Antibody Fv design against a TACK group endonuclease

The target was an endonuclease from the TACK group: MHGDTDARRDGVRAHHRIAERYPTIRWAFKWRDFMISGVPDGITDNFVYEFKTTKNRFLLNYMKPVAFTQADLYAHFFRRPMKRVQIYLRETGEILTWMEYADEENARSTLEKFREHKYIK

The starting Fv, numbered sequentially along each chain, was: VH: EVQLLESGGGLVQPGGSLRLSCAASGFIINDEHMSWVRQAPGKGLEWVSTIIRFTGRTYDAESVKGRFTISRDNSKNTLYLQMNSLRAEDTAVYYCAKPSFVYSGGTLQMLFDPWGQGTLVTVSS VL: QSALTQPRSVSGSPGQSVTISCTGTRSNVRLLAGVSWYQQHPGKAPKVIIYDVSKRPSGVPDRFSGSKSGNTASLTISGLQAEDEADYYCSASPRNRGLFGGGTKVTVL

Modelled complex:
Amino acid sequence: MHGDTDARRDGVRAHHRIAERYPTIRWAFKWRDFMISGVPDGITDNFVYEFKTTKNRFLLNYMKPVAFTQADLYAHFFRRPMKRVQIYLRETGEILTWMEYADEENARSTLEKFREHKYIK
Amino acid sequence: EVQLLESGGGLVQPGGSLRLSCAASGFIINDEHMSWVRQAPGKGLEWVSTIIRFTGRTYDAESVKGRFTISRDNSKNTLYLQMNSLRAEDTAVYYCAKPSFVYSGGTLQMLFDPWGQGTLVTVSS
Amino acid sequence: QSALTQPRSVSGSPGQSVTISCTGTRSNVRLLAGVSWYQQHPGKAPKVIIYDVSKRPSGVPDRFSGSKSGNTASLTISGLQAEDEADYYCSASPRNRGLFGGGTKVTVL
């Protein structure tokens, strides 16, 4: 089993080679008594873009909801109506792609769960 | 080879309840949005309800809001429609359908494909 | 009553063309930005024949075409054939909700 360092290195190479290229920006948002910052993988007028990599089909099932929620959060803060999510499956070379409306309620509920559990993750 | 198979339709009295099922095969139901669309005899198509992939958030047509509940059981790969407080105007063939999105020109279009064969619900005294 | 208005019926002879309109309300011009069309034969489930205004899924003959002008989308069936006798529905998708027109019966004379 590869360690976390190998997975991170493989993910960075896949991102540089495979991910779609869009403009982006680092931004900090005030939400209640927190400062939340991030850099989406891309921002267009209509959608935010999130690119993830994962090793195999088993990990893919866990990565899907994580990637979608991260995209929903970016769409919420950058006020974009849509999200584009891609997940590269390293074992097979598959690129899974979704293009859909961002889920404002998922973003909002996720932020509330984060606030309730101060040291989540 | 994606397939949708509805069941559970039948005759029910006004005010009664009925639960429809839609067995999905060829894909994982939790990975997709899923919808119910109905068609009253001799009438047009009417979207009823949609459940969102992963989160399970739901959207209902105003005509059924508060009376119908879309849900799913991921372990059985099955979609449900619980229909309560049924009325004569709910008489229809109920289709299970899988929506997907097409992005073009800055907009999204929800496209229903595939559809099941439908199951008939008759609400009559 | 649907926010998408279609004529109740249209008819044509074999080989002719028929056009079905789908008109939104004046207040909702965006509704038709990405219209789709469904064909439904009696006793069967609907089938997508046009999406994104003018695109055809694989297997749909090129005699089916779609267009949009202003607040009206159109489906045109050229070279009309007996098998085209069916009900046709336009559809739009405001957010995560579905919306269908009232349907148009095409009769082949």

All structures and effects on binding here came from a prediction model, so they are plausible estimates rather than measurements.

1. Heavy-chain F54D, in CDR-H2, was predicted to impair binding, and the starting design remained the incumbent. The phenylalanine had rested against target K64 and F68. Aspartate formed a salt bridge with K64, but heavy-chain D31 lost its own, and both position 54 and heavy-chain R53 lost contact with F68. Relocating a charge pair probably could not repay the loss of aromatic packing.

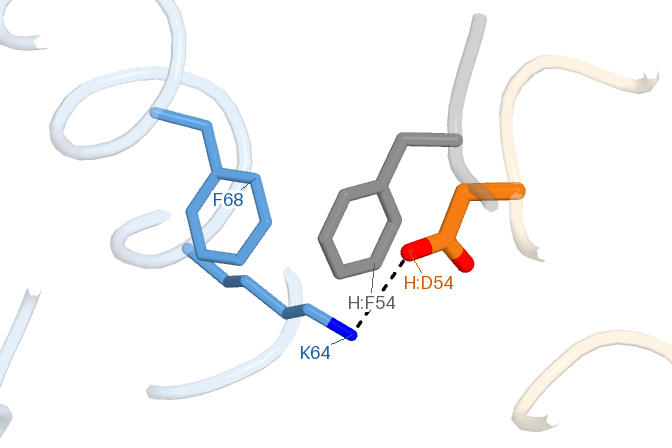
Heavy-chain F54D beside target K64 and F68, with the old side chain gray, the new one orange and target residues blue. Here and below, any dashes link polar atoms that lie close in one sampled model; the text counts only contacts that most of the models share.

2. Heavy-chain T107I, in CDR-H3, left predicted binding unchanged and was not kept. Threonine and isoleucine both only grazed target M82, so the added hydrophobic surface apparently had little to cover.

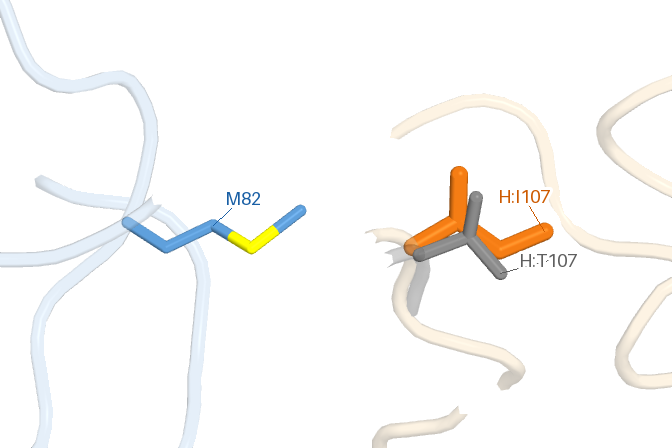
Heavy-chain T107I near target M82.

3. With heavy-chain G105R, in CDR-H3, the variant was predicted to bind more tightly and became the incumbent. Neither residue touched the target consistently, so the contacts did not explain the gain. Reduced loop flexibility or longer-range electrostatics might have contributed.

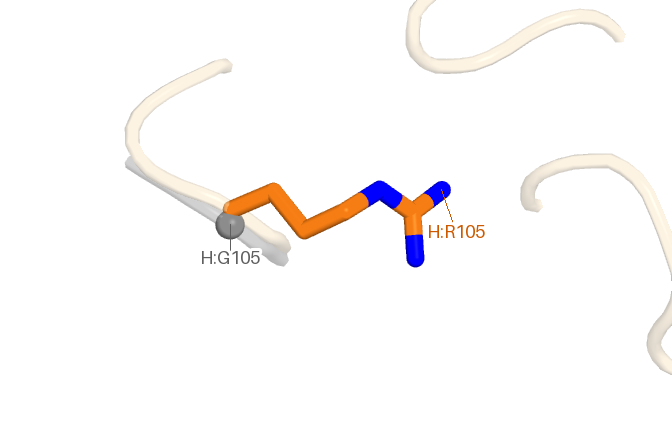
Heavy-chain G105R, with no target residue close enough to be drawn.

4. Heavy-chain R53G, in CDR-H2, reduced predicted binding and was dropped. Arginine had laid its long side chain against target F68 while forming a salt bridge with target E100. Glycine could do neither, and the bridge from heavy-chain D31 to target K64 also disappeared. New contacts, including a hydrogen bond from heavy-chain H33 to E100, apparently fell short of compensating.

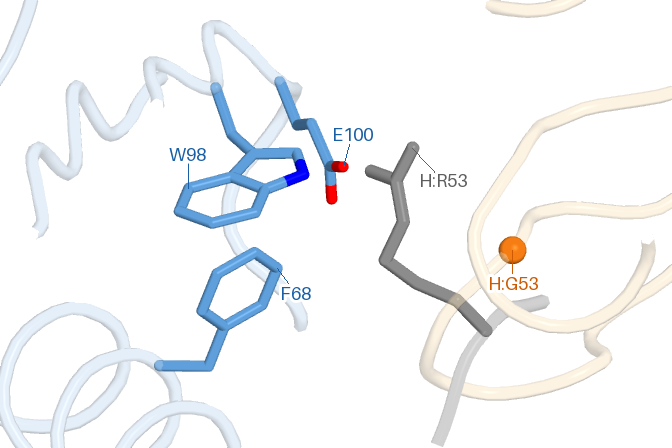
Heavy-chain R53G with target F68, W98 and E100.

5. Predicted binding was unchanged by heavy-chain G106N, in CDR-H3, so the incumbent stayed. Glycine had only brushed target N46 and M82, whereas asparagine lay against N46 and hydrogen-bonded to it. Heavy-chain Y103 lost its own bond to N46, suggesting an exchange of partners with no net benefit.

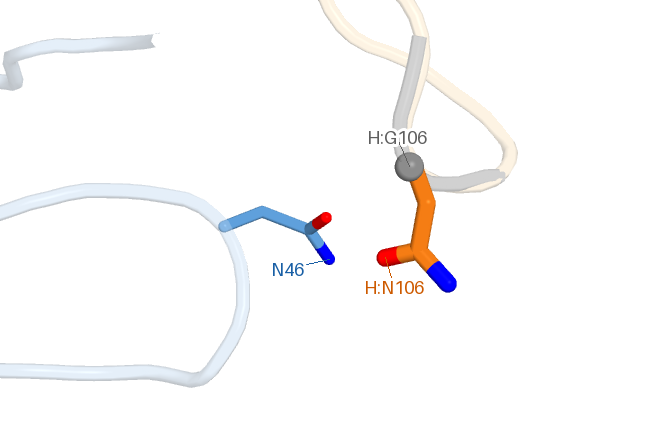
Heavy-chain G106N beside target N46.

6. The heavy-chain R53S variant was predicted to bind more weakly and was set aside. Serine only skimmed target K64 and F68 and offered no salt bridge to E100. As with glycine, heavy-chain F101 also lost contact with target Y101. Both replacements suggested that this site benefited from arginine's reach and positive charge.

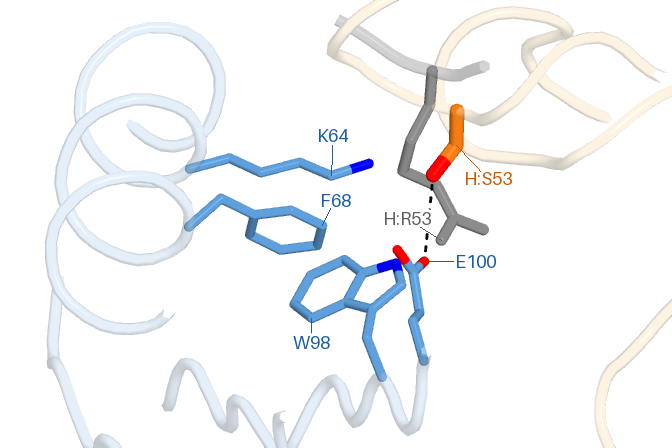
Heavy-chain R53S among target K64, F68, W98 and E100.

7. Heavy-chain F54V was predicted to impair binding severely and was discarded. Valine still touched target K64 and F68 and added P65, although heavy-chain F101 lost target Y101. These contacts hardly explained so large a drop. Taken with the aspartate result, it suggested that a broad, flat ring fitted this helical surface better than a short side chain, even a hydrophobic one.

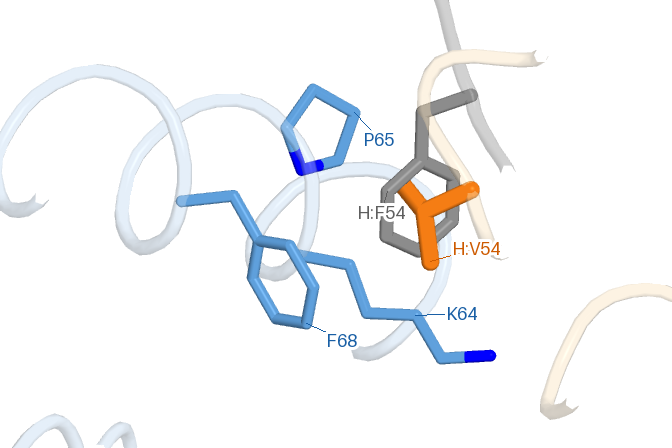
Heavy-chain F54V with target K64, P65 and F68.

8. Predicted binding was greatly reduced by heavy-chain L108F, in CDR-H3, so leucine stayed. It had nestled against target strand residues M82, M99, E100 and Y101, and phenylalanine lost M99. Nearby, heavy-chain F101 lost target Y101, and heavy-chain Y103 lost its hydrogen bond to target N46. Even heavy-chain R57 switched its salt bridge from target D103 to E105. The larger, rigid ring probably fitted poorly and displaced its neighbors.

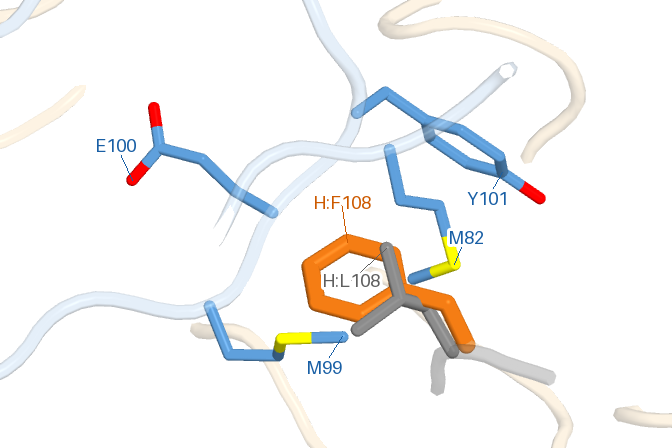
Heavy-chain L108F against target M82, M99, E100 and Y101.

9. Heavy-chain G106Q and light-chain N96V, in CDR-L3, together left predicted binding unchanged, and neither was kept. Like asparagine before it, glutamine hydrogen-bonded to target N46 while heavy-chain Y103 lost that bond. Valine gave up the faint contact between light-chain N96 and target Y101. At target E100, a hydrogen bond from heavy-chain H33 appeared as contact from heavy-chain F101 vanished. These exchanges may have balanced out.

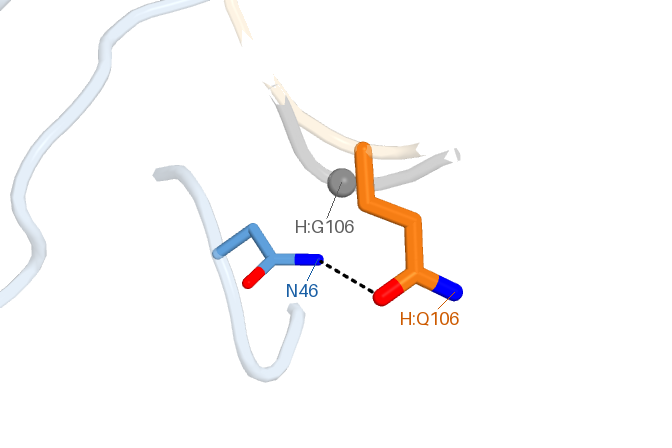
Heavy-chain G106Q beside target N46.

10. Heavy-chain D31N, in CDR-H1, was predicted to improve binding and joined G105R in the incumbent. Aspartate had formed a salt bridge with target K64. The neutral amide instead hydrogen-bonded to the backbone of target N61 and leaned on P65. Heavy-chain E32 took over the bridge to K64, heavy-chain I28 reached N61, and heavy-chain H33 bonded to target E100. This broader engagement of CDR-H1 plausibly outweighed the contacts lost between heavy-chain F54 and K64, and between heavy-chain R57 and target D103 and E105.

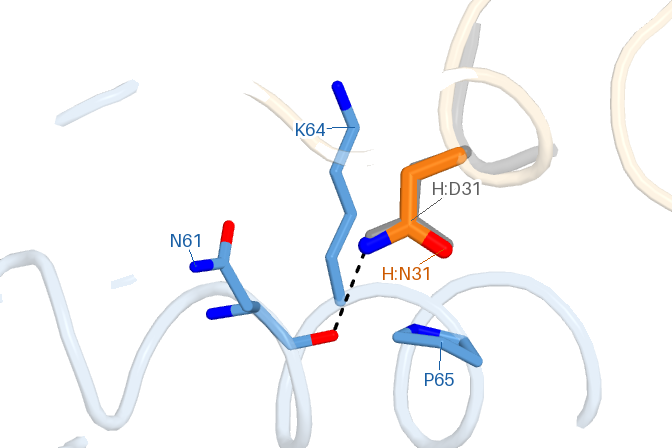
Heavy-chain D31N with target N61, K64 and P65, the old binder laid onto the new pose.

11. Combining heavy-chain H33R, in CDR-H1, with heavy-chain F101S, in CDR-H3, made no appreciable difference to predicted binding, and the incumbent stood. Histidine had hydrogen-bonded to target E100, but arginine found no lasting partner despite its complementary charge. Serine replaced phenylalanine's packing against E100 with a hydrogen bond. One mutation may have offset the other, but their effects could not be separated.

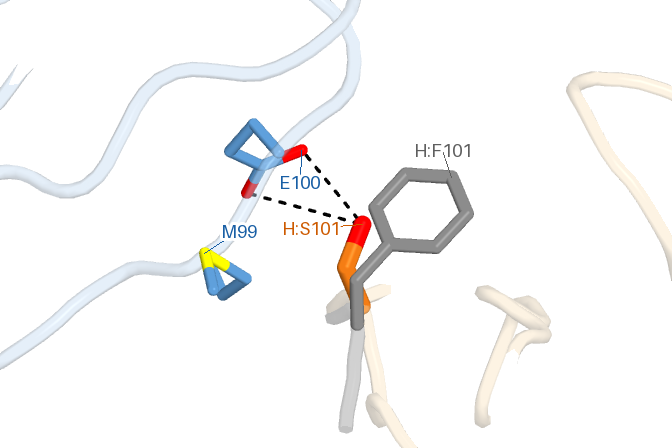
Heavy-chain F101S near target M99 and E100.

12. The heavy-chain Y103E variant, altered in CDR-H3, was predicted to bind about as tightly as the incumbent and was not adopted. Tyrosine had covered target M82 and M99, whereas glutamate reached only M99. Meanwhile, target Y101 gained contact with heavy-chain F101 and a backbone hydrogen bond from heavy-chain L108, which may have made up for the smaller hydrophobic contact.

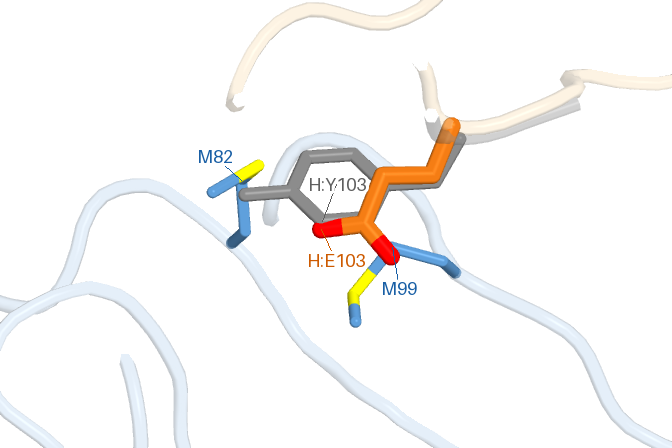
Heavy-chain Y103E with target M82 and M99.

13. Heavy-chain T107I returned alongside light-chain N96Y, and predicted binding was improved, so both entered the incumbent. Position 107 made no lasting target contact before or after. The new tyrosine settled against target Y101, which asparagine had not been holding. Heavy-chain F101 shifted from target E100 to Y101, and heavy-chain L108 gained a backbone hydrogen bond to the same residue. Aromatic packing was a likely explanation, since T107I alone had been neutral in the starting design, but N96Y was never tested separately.

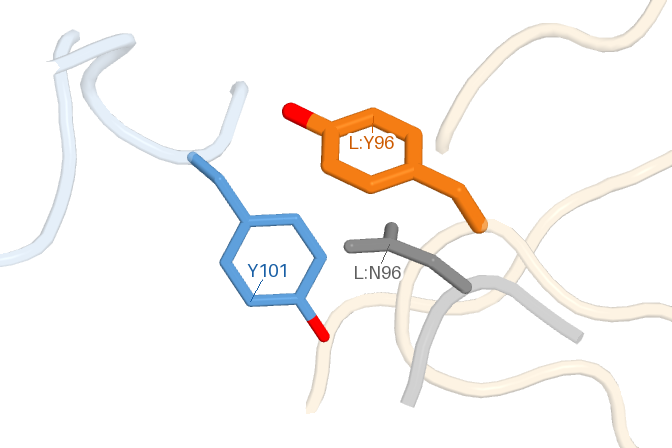
Light-chain N96Y beside target Y101.

14. With heavy-chain F101L, the Fv was predicted to bind more weakly, so phenylalanine was retained. Leucine touched target E100 instead of Y101, while heavy-chain L108 lost both its contact with target M99 and its backbone hydrogen bond to Y101. Serine had been tolerated here in an earlier double mutant, so the cost may have reflected disturbance of the newer cluster around Y101 rather than a strict need for a ring.

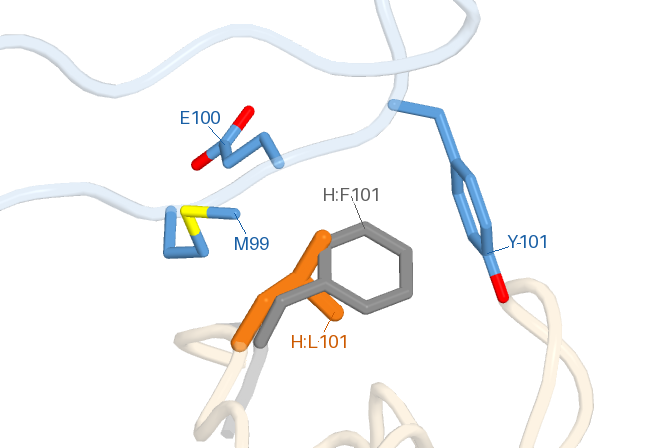
Heavy-chain F101L with target M99, E100 and Y101.

15. Heavy-chain F101Y left predicted binding unchanged and was not carried forward. Tyrosine preserved the ring's contact with target Y101 and added E100. However, target Y101 lost its contact with light-chain Y96 and its backbone hydrogen bond from heavy-chain L108, so the extra hydroxyl seemed to bring an even trade.

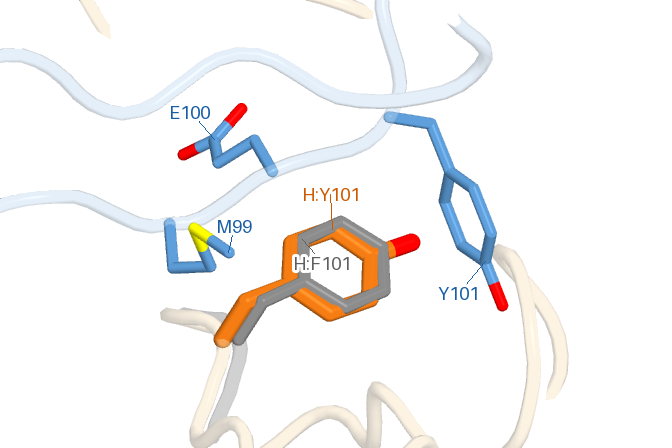
Heavy-chain F101Y with target M99, E100 and Y101.

The best design overall was variant 13, carrying heavy-chain D31N, G105R and T107I with light-chain N96Y. It was predicted to bind far more tightly than the starting Fv, and its interface was modelled with confidence.

Its sequence was: VH: EVQLLESGGGLVQPGGSLRLSCAASGFIINNEHMSWVRQAPGKGLEWVSTIIRFTGRTYDAESVKGRFTISRDNSKNTLYLQMNSLRAEDTAVYYCAKPSFVYSRGILQMLFDPWGQGTLVTVSS VL: QSALTQPRSVSGSPGQSVTISCTGTRSNVRLLAGVSWYQQHPGKAPKVIIYDVSKRPSGVPDRFSGSKSGNTASLTISGLQAEDEADYYCSASPRYRGLFGGGTKVTVL

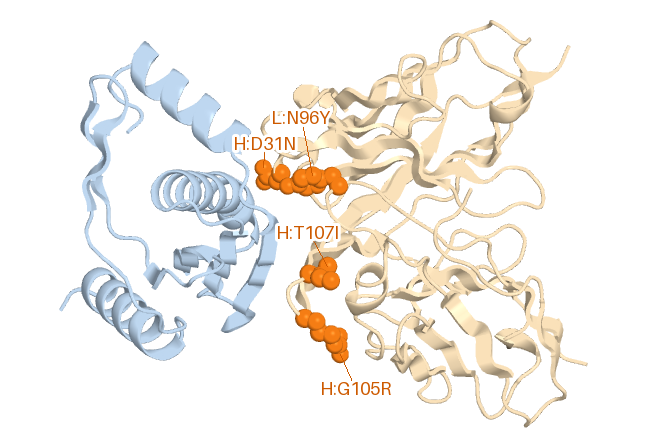
The whole final complex, with the target pale blue, the binder pale orange and side chains that differ from the start as orange spheres.

Along the target helix bearing N61, K64, P65 and F68, the predictions favored a neutral amide at heavy-chain 31, with neighboring E32 pairing with K64, and an aromatic ring at heavy-chain 54. Heavy-chain 53 did best as a long, positive arginine spanning target F68 and E100. On the target strands, they favored leucine at heavy-chain 108 against M82 and M99 through Y101, with rings at heavy-chain 101 and, probably, light-chain 96 around target Y101. Arginine at heavy-chain 105 was also preferred, for no evident structural reason.

The heavy-chain changes that the predictions argued against were small residues at 53, aspartate or valine at 54, phenylalanine at 108 and leucine at 101. Heavy-chain 103, 106 and 107 tolerated the substitutions tried, and a new hydrogen bond to target N46 brought no predicted gain when it merely replaced an existing one.